Interviewer: The target is an SH3 domain-containing protein from Vagococcus lutrae: MPSKPETSKPQPAPSGWYAEKARFKSNQGNEPIMILDRVPNGKIIGKIYPGDKVKYDAVKHEDGYVWIRQTRSKGYGDIAIGKDNGVKRTESWGPCY

The starting binder is an antibody Fv: VH: QVQLQQSGAELMNPGASVKISCKSTGYTSIDNAIEWVKQRPGHGLEWMGEIDISDGDTNHNEKFKGKAIFTADASSNTAYMELSSLTSEDSAVYYCAREGHEYGVLVRYWGQGTLVTVSA VL: DVLMTQTPLSLPVSLGDQASISCRSSQTLLDSNGVTFLEWYLQKPGQSPKLLIYKVSNRASGVPDRVSGSGSGTDFTLKISRVEAEDLGVYYCFQDGPKSLTFGGGTKLEIK

Predicted structure:
């Protein structure tokens, strides 16, 4: 889960993309998560289903979601993995590891 | 249709090494992992580890670190497993497997298996 | 690592009987969002394993209604309501975790 260390005052989530290499496994019950070619107004280019594992190299907080980015041979695959409130993640759709 | 085609049976001397292949054909989803599974008579199925064909990244069952080495050739969509320092305990059928989805339903694709026999 | 224990090791039946196979994990398989990635496979002699059930109770394509899965936490069950000849073979439970995958020891369903 992309977040900053705790401090004595709340901090907003970073704007823009920041580097993070990890894996995400969806555990969002009955629903697939859409893969977009860009955040957030991209085209749907695929789906991941519960149990699918994907690798990613960047994270962004935008439009109330946490997005991970999978760099592809041509372009990107962007995947929402939960919701945030501008400070911290408020809903998780699977572990990052 | 996704298909996994494995290399043929191998008869090996103790102490030798063997490399078996698993070629994936057909369209695959976002998941590029190939799983390797060992089946010794009387021992059932054991997960050995996995390799991401696209970048060669691996994840091992700790039991098989030092025994099995996974490699891949992304251009030919082929995964390889090399077994070293062979003993009779390595005599088994080895499967490769891959996950996919068809109309939202989980499907697992299995290779036909590769028999490795290590002479006594 | 997660250990998966199946019972019984051998289950002799007559055709038409109900069969029930148990699988127990060494730790809960319940994920943070209430999902459990537990699967059941059937392997017939000389064949690769075939997926029967995923996420505890969802049947894979082509699996008849007489095959069902249930359970939660650490205890899971596969049931066959009316055993037919095509159901004979070895059944494996399987957990699909983020970092490791584990098969149960197997249960051989055979004619008594």
């Amino acid at each position: 889960m992309p977040s900053k260390p705790e401090t004595s005052k709340p901090q907003p989530a970073p704007s823009g993309w920041y580097a993070e290499k990890a894996r995400f496994k969806s555990n969002q019950g009955n629903e697939p998560i859409m893969i977009l070619d860009r955040v957030p107004n991209g085209k749907i280019i695929g789906k991941i289903y519960p149990g699918d594992k994907v690798k990613y190299d960047a994270v962004k907080h935008e439009d109330g979601y946490v997005w991970i980015r999978q760099t592809r041979s041509k372009g990107y695959g962007d995947i929402a993995i939960g919701k945030d409130n501008g400070v911290k993640r408020t809903e998780s759709w699977g572990p990052c590891y | 249709q996704v298909q996994l085609q494995q290399s043929g049976a191998e008869l090996m001397n103790p102490g030798a090494s063997v490399k078996i292949s698993c070629k994936s054909t057909g369209y695959t989803s976002i998941d590029n992992a190939i799983e390797w599974v060992k089946q010794r008579p009387g021992h059932g199925l054991e997960w050995m580890g996995e390799i991401d064909i696209s970048d060669g990244d691996t994840n091992h069952n700790e039991k098989f670190k030092g025994k099995a080495i996974f490699t891949a050739d992304a251009s030919s969509n082929t995964a390889y497993m090399e077994l070293s320092s062979l003993t009779s305990e390595d005599s088994a059928v080895y499967y490769c497997a891959r996950e996919g989805h068809e109309y939202g339903v989980l499907v697992r694709y299995w290779g036909q298996g590769t028999l490795v026999t290590v002479s006594a | 690592d997660v250990l998966m224990t199946q019972t019984p090791l051998s289950l002799p039946v007559s055709l038409g009987d109900q069969a029930s196979i148990s699988c127990r994990s060494s730790q809960t398989l319940l994920d943070s969002n209430g999902v459990t990635f537990l699967e059941w496979y059937l392997q017939k002699p000389g064949q690769s394993p075939k997926l029967l059930i995923y996420k505890v109770s969802n049947r894979a394509s082509g699996v008849p209604d007489r095959v069902s899965g249930s359970g939660s936490g650490t205890d899971f069950t596969l049931k066959i309501s009316r055993v037919e000849a095509e159901d004979l073979g070895v059944y494996y439970c399987f957990q699909d975790g983020p970092k490791s995958l584990t098969f149960g020891g197997g249960t051989k369903l055979e004619i008594k």

Where do they meet?

Designer: All structures and outcomes here are computed predictions, and real binding may differ. The binder's heavy chain is HC and its light chain LC, with every chain numbered sequentially. HC Asp52, Asp55 and Asp57 form salt bridges with target Lys55, and HC Asp57 also reaches target Arg23. The first LC loop gathers around target Asn27, while the third meets target Lys25, Lys53 and Tyr97. HC Asp31 and Glu99 sit near the like-charged target Asp52. Each mutant is compared with the template, the best design so far.

Interviewer: Does LC P98Y raise binding?

Designer: It doesn't; it sharply lowers predicted binding. LC Pro98 rests against target Lys25 and Tyr97 and makes a backbone hydrogen bond to the latter. The mutant cannot be placed reliably, so I can only infer that the compact, rigid proline suits this loop better than a bulky tyrosine.

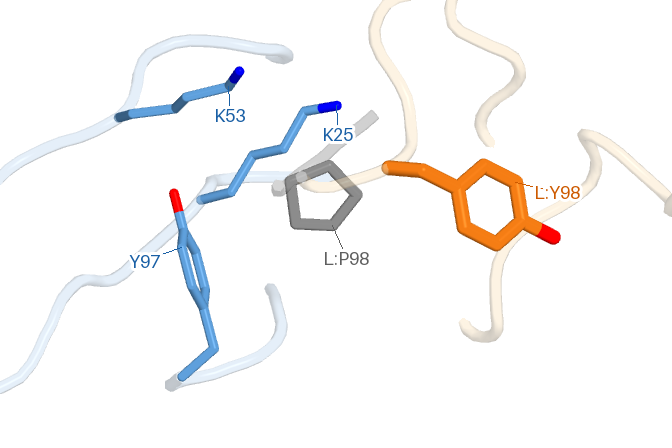
LC P98Y overlaid on the template's pose near target Lys25, Lys53 and Tyr97, with the old side chain gray, the new one orange and target residues blue. The close-ups each come from a single predicted structure, whose polar contacts are dashed; the discussion ignores those that don't recur across predictions.

Interviewer: With HC S29G/D31Y and LC G97Y, would you call the binder stronger or weaker?

Designer: Much stronger in the prediction, and this becomes the template. HC Tyr31 replaces an acid near target Asp52, hydrogen-bonds to target Arg23 and lies against target Lys53. HC position 29 has no stable contact either way, and LC position 97 loses its backbone bond to target Lys53. New salt bridges join HC Glu99 to target Lys53 and LC Asp96 to target Lys25. Relieving repulsion may help, but no single substitution can take the credit.

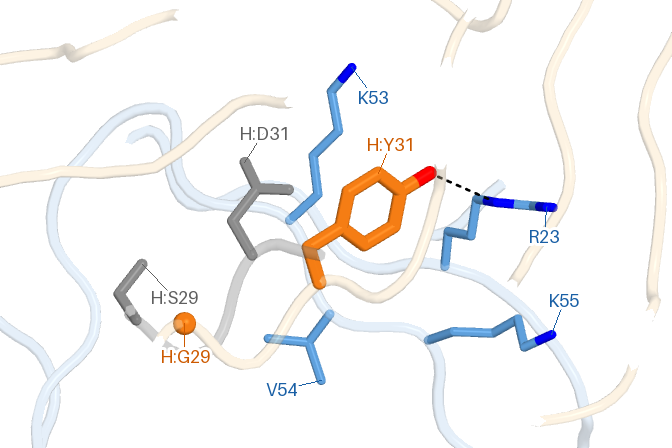
HC S29G/D31Y with target Arg23, Lys53, Val54 and Lys55.

Interviewer: After HC Y31D/Y103H/G104A, does binding go down?

Designer: No, it is predicted to stay about level, so the template stands. HC Asp31 forms a salt bridge with target Arg23, HC Ala104 meets target Tyr49 more fully than glycine does, and HC position 103 stays disengaged. The bridges from HC Asp52 to target Lys55 and HC Glu99 to target Lys53 disappear. Gains and losses may cancel, and in this combination HC Tyr31 is dispensable.

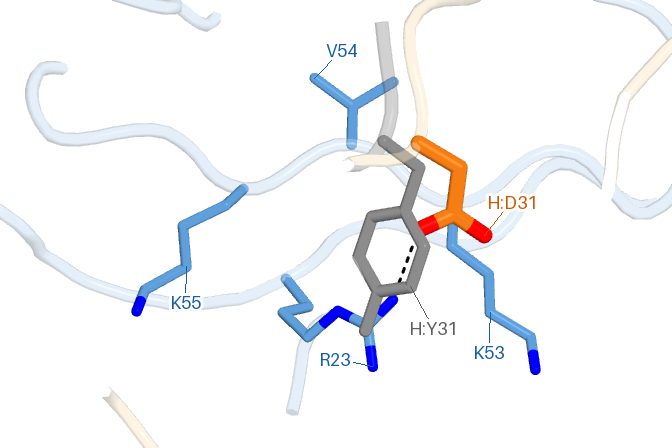
HC Y31D with target Arg23, Lys53, Val54 and Lys55.

Interviewer: How does LC F37Y compare with the template?

Designer: It is predicted to underperform by a wide margin. LC Phe37 nestles against target Lys25, Asn27, Pro50 and Gly51. Tyrosine keeps the lysine contact and hydrogen-bonds to the asparagine but leaves the other two, and LC Ser32 loses its bond to target Asn27. Accommodating the hydroxyl may cost more than its new bond returns.

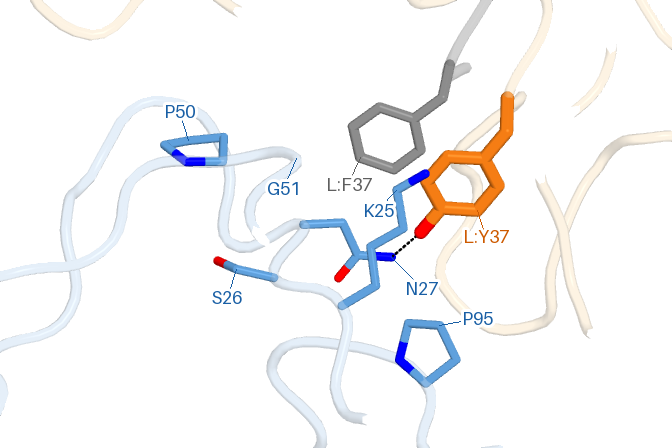
LC F37Y with target Lys25, Asn27, Pro50 and Gly51.

Interviewer: Should I expect LC D31L to boost binding?

Designer: No, expect a steep decline. LC Asp31 touches and hydrogen-bonds to target Asn27. Leucine has a similar branched shape but no polar side-chain atoms. The missing bond is a plausible cause, though the mutant has no dependable pose to check.

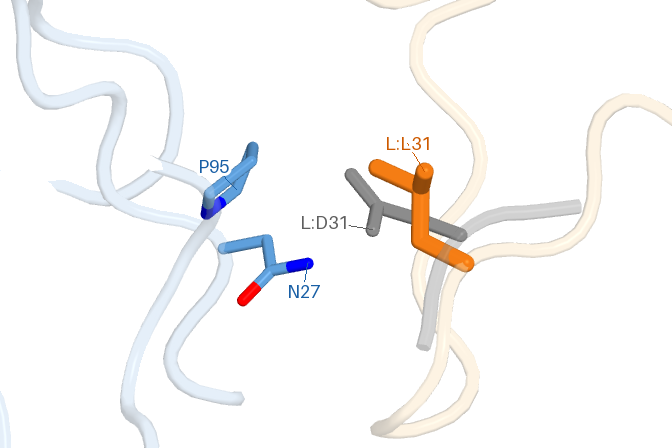
LC D31L with target Asn27 and Pro95.

Interviewer: Tell me whether LC K55R raises binding.

Designer: It does in the prediction, and it joins the template. LC Lys55, in the second loop, only grazes target Gly29, Asn30 and Pro50, whereas arginine settles against that proline. The charge is unchanged, so the benefit may come from arginine's longer reach and flat end group.

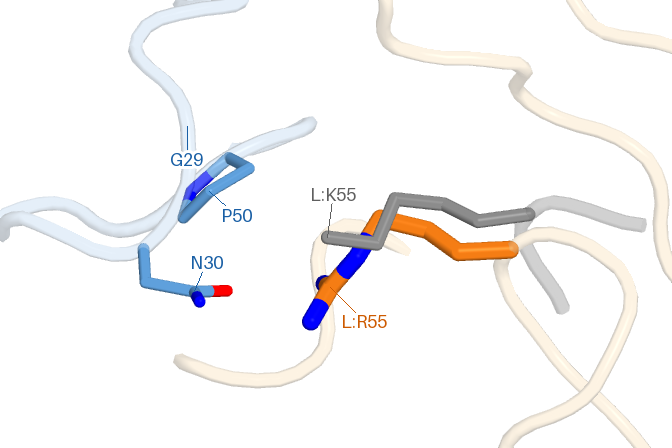
LC K55R with target Gly29, Asn30 and Pro50.

Interviewer: Would LC F37W make a stronger or weaker binder?

Designer: Far weaker, as modelled. Tryptophan keeps target Lys25, Asn27 and Gly51 but trades target Pro50 for Ser26. LC Asp31 stops packing against target Asn27, and LC Ser32 loses its bond there. Like tyrosine, the larger ring seems to disturb the loop's fit around that asparagine.

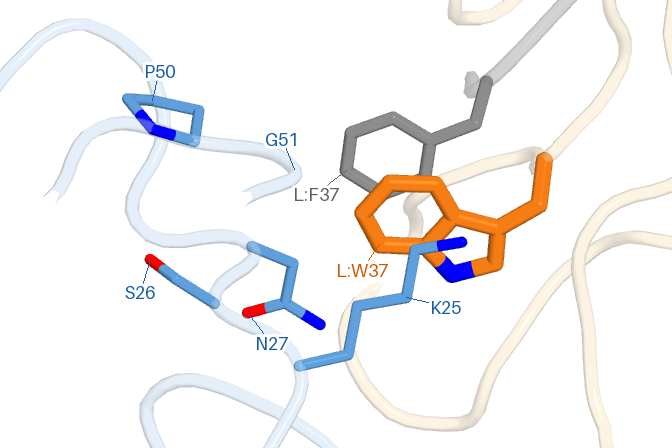
LC F37W with target Lys25, Ser26, Asn27, Pro50 and Gly51.

Interviewer: Does binding drop after HC N59I?

Designer: No, predicted binding goes up instead, and this mutant is the new template. HC Asn59, in the second loop, only brushes target Arg23, while isoleucine lies against it. Arginine offers nonpolar surface as well as charge, and covering it may outweigh a lost hydrogen bond between HC His101 and target Asp52.

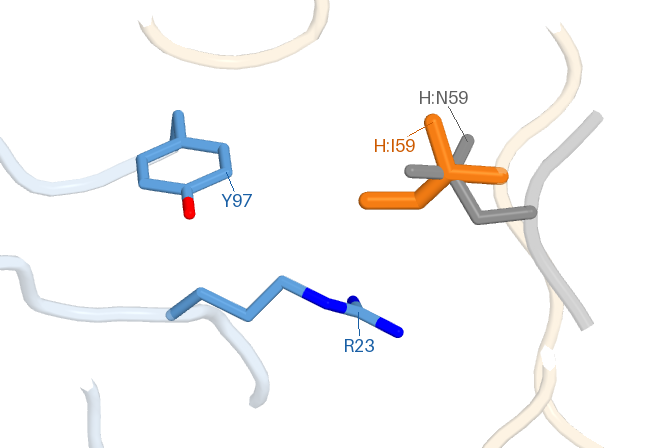
HC N59I with target Arg23 and Tyr97.

Interviewer: Evaluate HC E99W against the template.

Designer: It is expected to fall far short. HC Glu99, in the third loop, lies near target Asp52 in this template but also hydrogen-bonds to the backbone of target Lys53. Tryptophan removes the like charge, yet no convincing complex emerges. Its bulk may be too much for this spot.

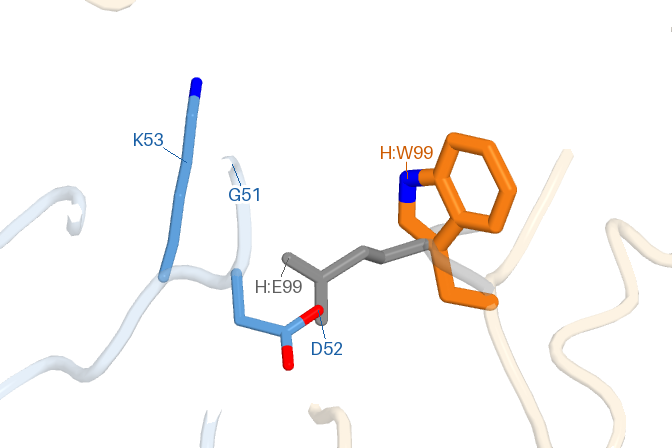
HC E99W overlaid on the template's pose near target Gly51, Asp52 and Lys53.

Interviewer: Should I expect a boost from HC E102F/L106A with LC N33D?

Designer: No, expect a decline. HC Phe102 gives up the glutamate's contacts with target Tyr49 and Asp52, and HC Ala106 lacks the leucine's contact with target Lys53. LC Asn33 hydrogen-bonds to target Asn27 and the backbone of target Ser92, whereas aspartate, lacking the amide donor, only skims the surface. Any of these losses could contribute.

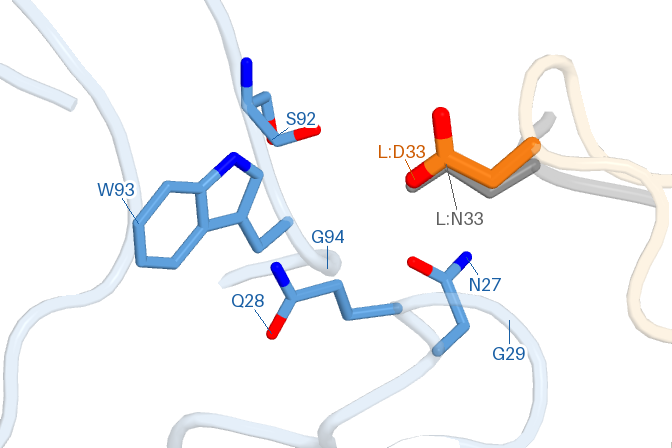
LC N33D with target Asn27, Gln28, Gly29 and Ser92.

Interviewer: Does HC E99G raise binding?

Designer: It doesn't; predicted binding is roughly flat, and the template keeps glutamate. Glycine loses the bond to target Lys53, and HC Glu102 loses its backbone bond to target Asp52, but removing a like charge may compensate. This suggests that tryptophan's problem here is size rather than the missing acid.

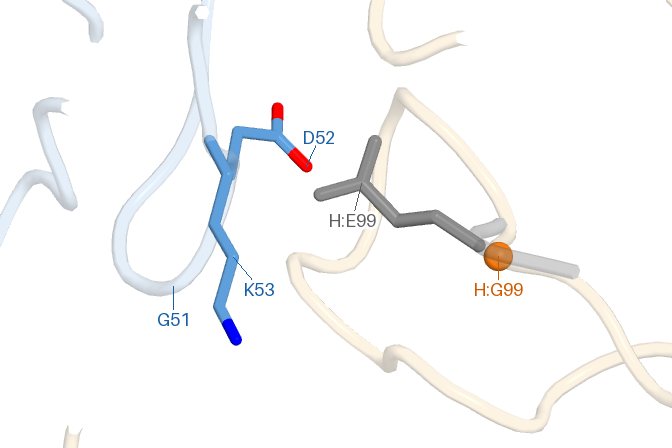
HC E99G with target Gly51, Asp52 and Lys53.

Interviewer: Is HC I30V with LC D31S/D96G stronger or weaker?

Designer: Much weaker by prediction, and the pose shifts. In the template, the backbone of HC Ile30 bonds to target Gln70, LC Asp31 bonds to target Asn27, and LC Asp96 forms salt bridges with target Lys25 and Lys53. None of the smaller replacements holds a lasting contact. Several anchors go together, so their costs cannot be separated.

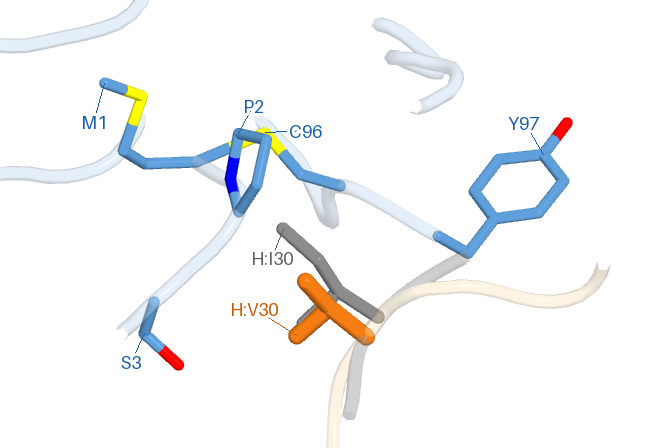
HC I30V, with the template overlaid on the mutant's pose, near target Met1, Pro2, Ser3, Cys96 and Tyr97.

Interviewer: After HC N32L, does binding fall?

Designer: No, computed binding stays about level, and the template is unchanged. Neither side chain at this first-loop position engages the target consistently. HC His101 trades target Lys47 and Ile48 for Tyr49 and Asp52, and HC Glu99 loses its bond to target Lys53, apparently with little net effect.

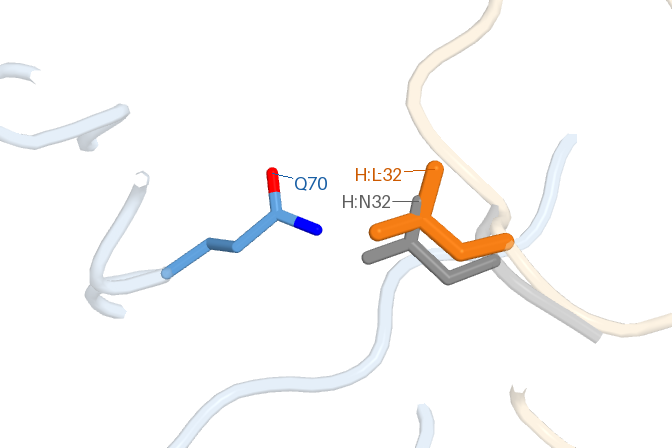
HC N32L with target Gln70.

Interviewer: How does HC H101F measure up?

Designer: It probably matches the template, going by the prediction, and isn't carried forward. Histidine bonds to the backbone of target Lys47 and touches target Ile48, while phenylalanine lies against target Tyr49, Gly51 and Asp52. HC Glu102 loses its contacts, and HC Glu99 swaps its hydrogen bond to target Lys53 for a salt bridge. This loop seems to have several comparable arrangements.

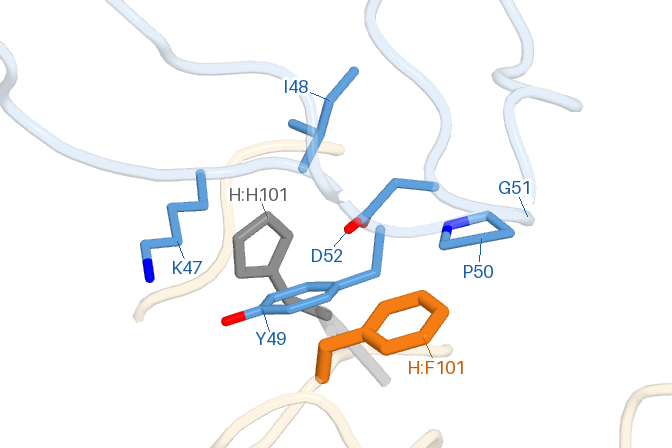
HC H101F with target Lys47 through Asp52.

Interviewer: Should HC E50N/H101F with LC F37Y boost binding?

Designer: No, expect a large decline, with no trustworthy pose. The substitutions remove the acid that pairs HC Glu50 with target Arg23, the histidine that bonds to target Lys47, and the phenylalanine beside target Asn27. LC F37Y alone is very costly in an earlier template and HC H101F alone is neutral, so I suspect the tyrosine. The share of HC E50N is unknown.

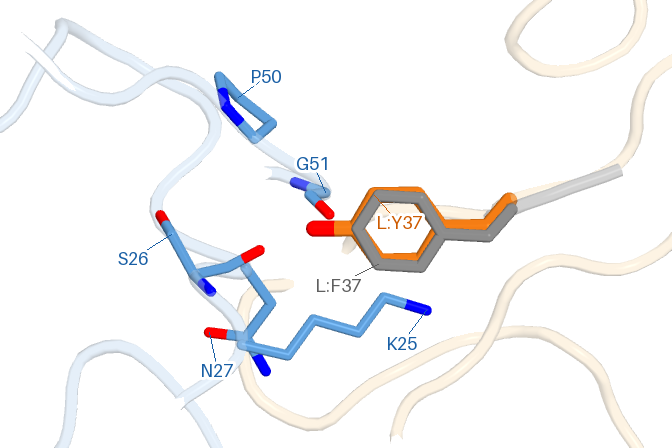
LC F37Y overlaid on the template's pose near target Lys25, Asn27, Pro50 and Gly51.

Interviewer: Does HC Y31G/D57Q with LC S32G raise binding?

Designer: It doesn't; it greatly lowers predicted binding. HC Tyr31 covers target Arg23, Lys53 and Val54, HC Asp57 forms salt bridges with target Arg23 and Lys55, and LC Ser32 bonds to target Asn27. Losing a ring, a charge and a hydroxyl could weaken both chains' hold, but the mutant's placement is too uncertain to show how.

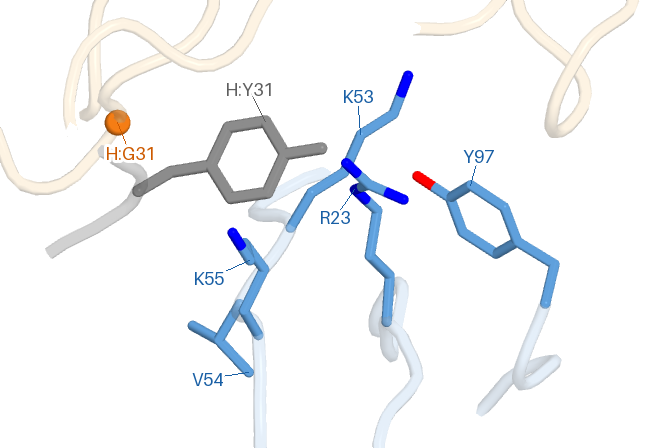
HC Y31G with target Arg23, Lys53, Val54 and Lys55.

Interviewer: Which design is best overall?

Designer: The one with HC S29G/D31Y/N59I and LC K55R/G97Y. It is predicted to bind far better than the start, with a confidently modelled interface. Its sequence is: VH: QVQLQQSGAELMNPGASVKISCKSTGYTGIYNAIEWVKQRPGHGLEWMGEIDISDGDTIHNEKFKGKAIFTADASSNTAYMELSSLTSEDSAVYYCAREGHEYGVLVRYWGQGTLVTVSA VL: DVLMTQTPLSLPVSLGDQASISCRSSQTLLDSNGVTFLEWYLQKPGQSPKLLIYRVSNRASGVPDRVSGSGSGTDFTLKISRVEAEDLGVYYCFQDYPKSLTFGGGTKLEIK

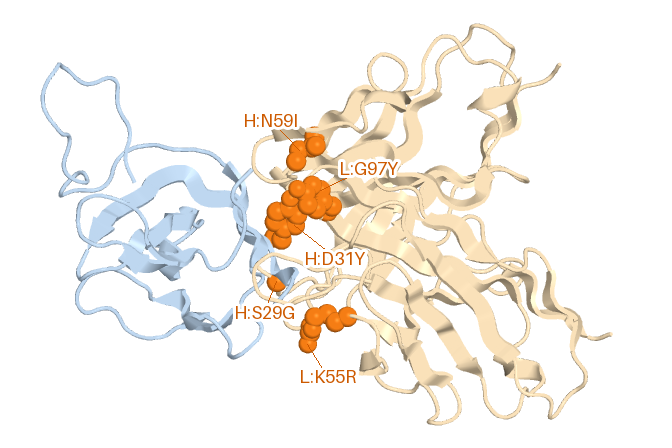
The whole final complex, with the target pale blue, the binder pale orange and side chains that differ from the start as orange spheres.

Interviewer: What does this target want from a binder?

Designer: The predictions favor small polar side chains around target Asn27, namely LC Asp31, Ser32 and Asn33, though only the aspartate is tested alone. They favor phenylalanine at LC 37, proline at LC 98 against target Tyr97, and arginine at LC 55 against target Pro50.

The favored design meets the target's basic residues with acids: HC Glu50, Asp52, Asp55 and Asp57 around target Lys21, Arg23 and Lys55, and LC Asp96 with target Lys25 and Lys53. Target Arg23 also rewards nonpolar contact from HC Ile59, and HC Tyr31 fits beside it, although its separate contribution is unresolved.

There is latitude for leucine at HC 32, glycine at HC 99 and phenylalanine at HC 101. The predictions argue against larger rings at LC 37, leucine at LC 31, tyrosine at LC 98, tryptophan at HC 99, and stripping several polar anchors at once.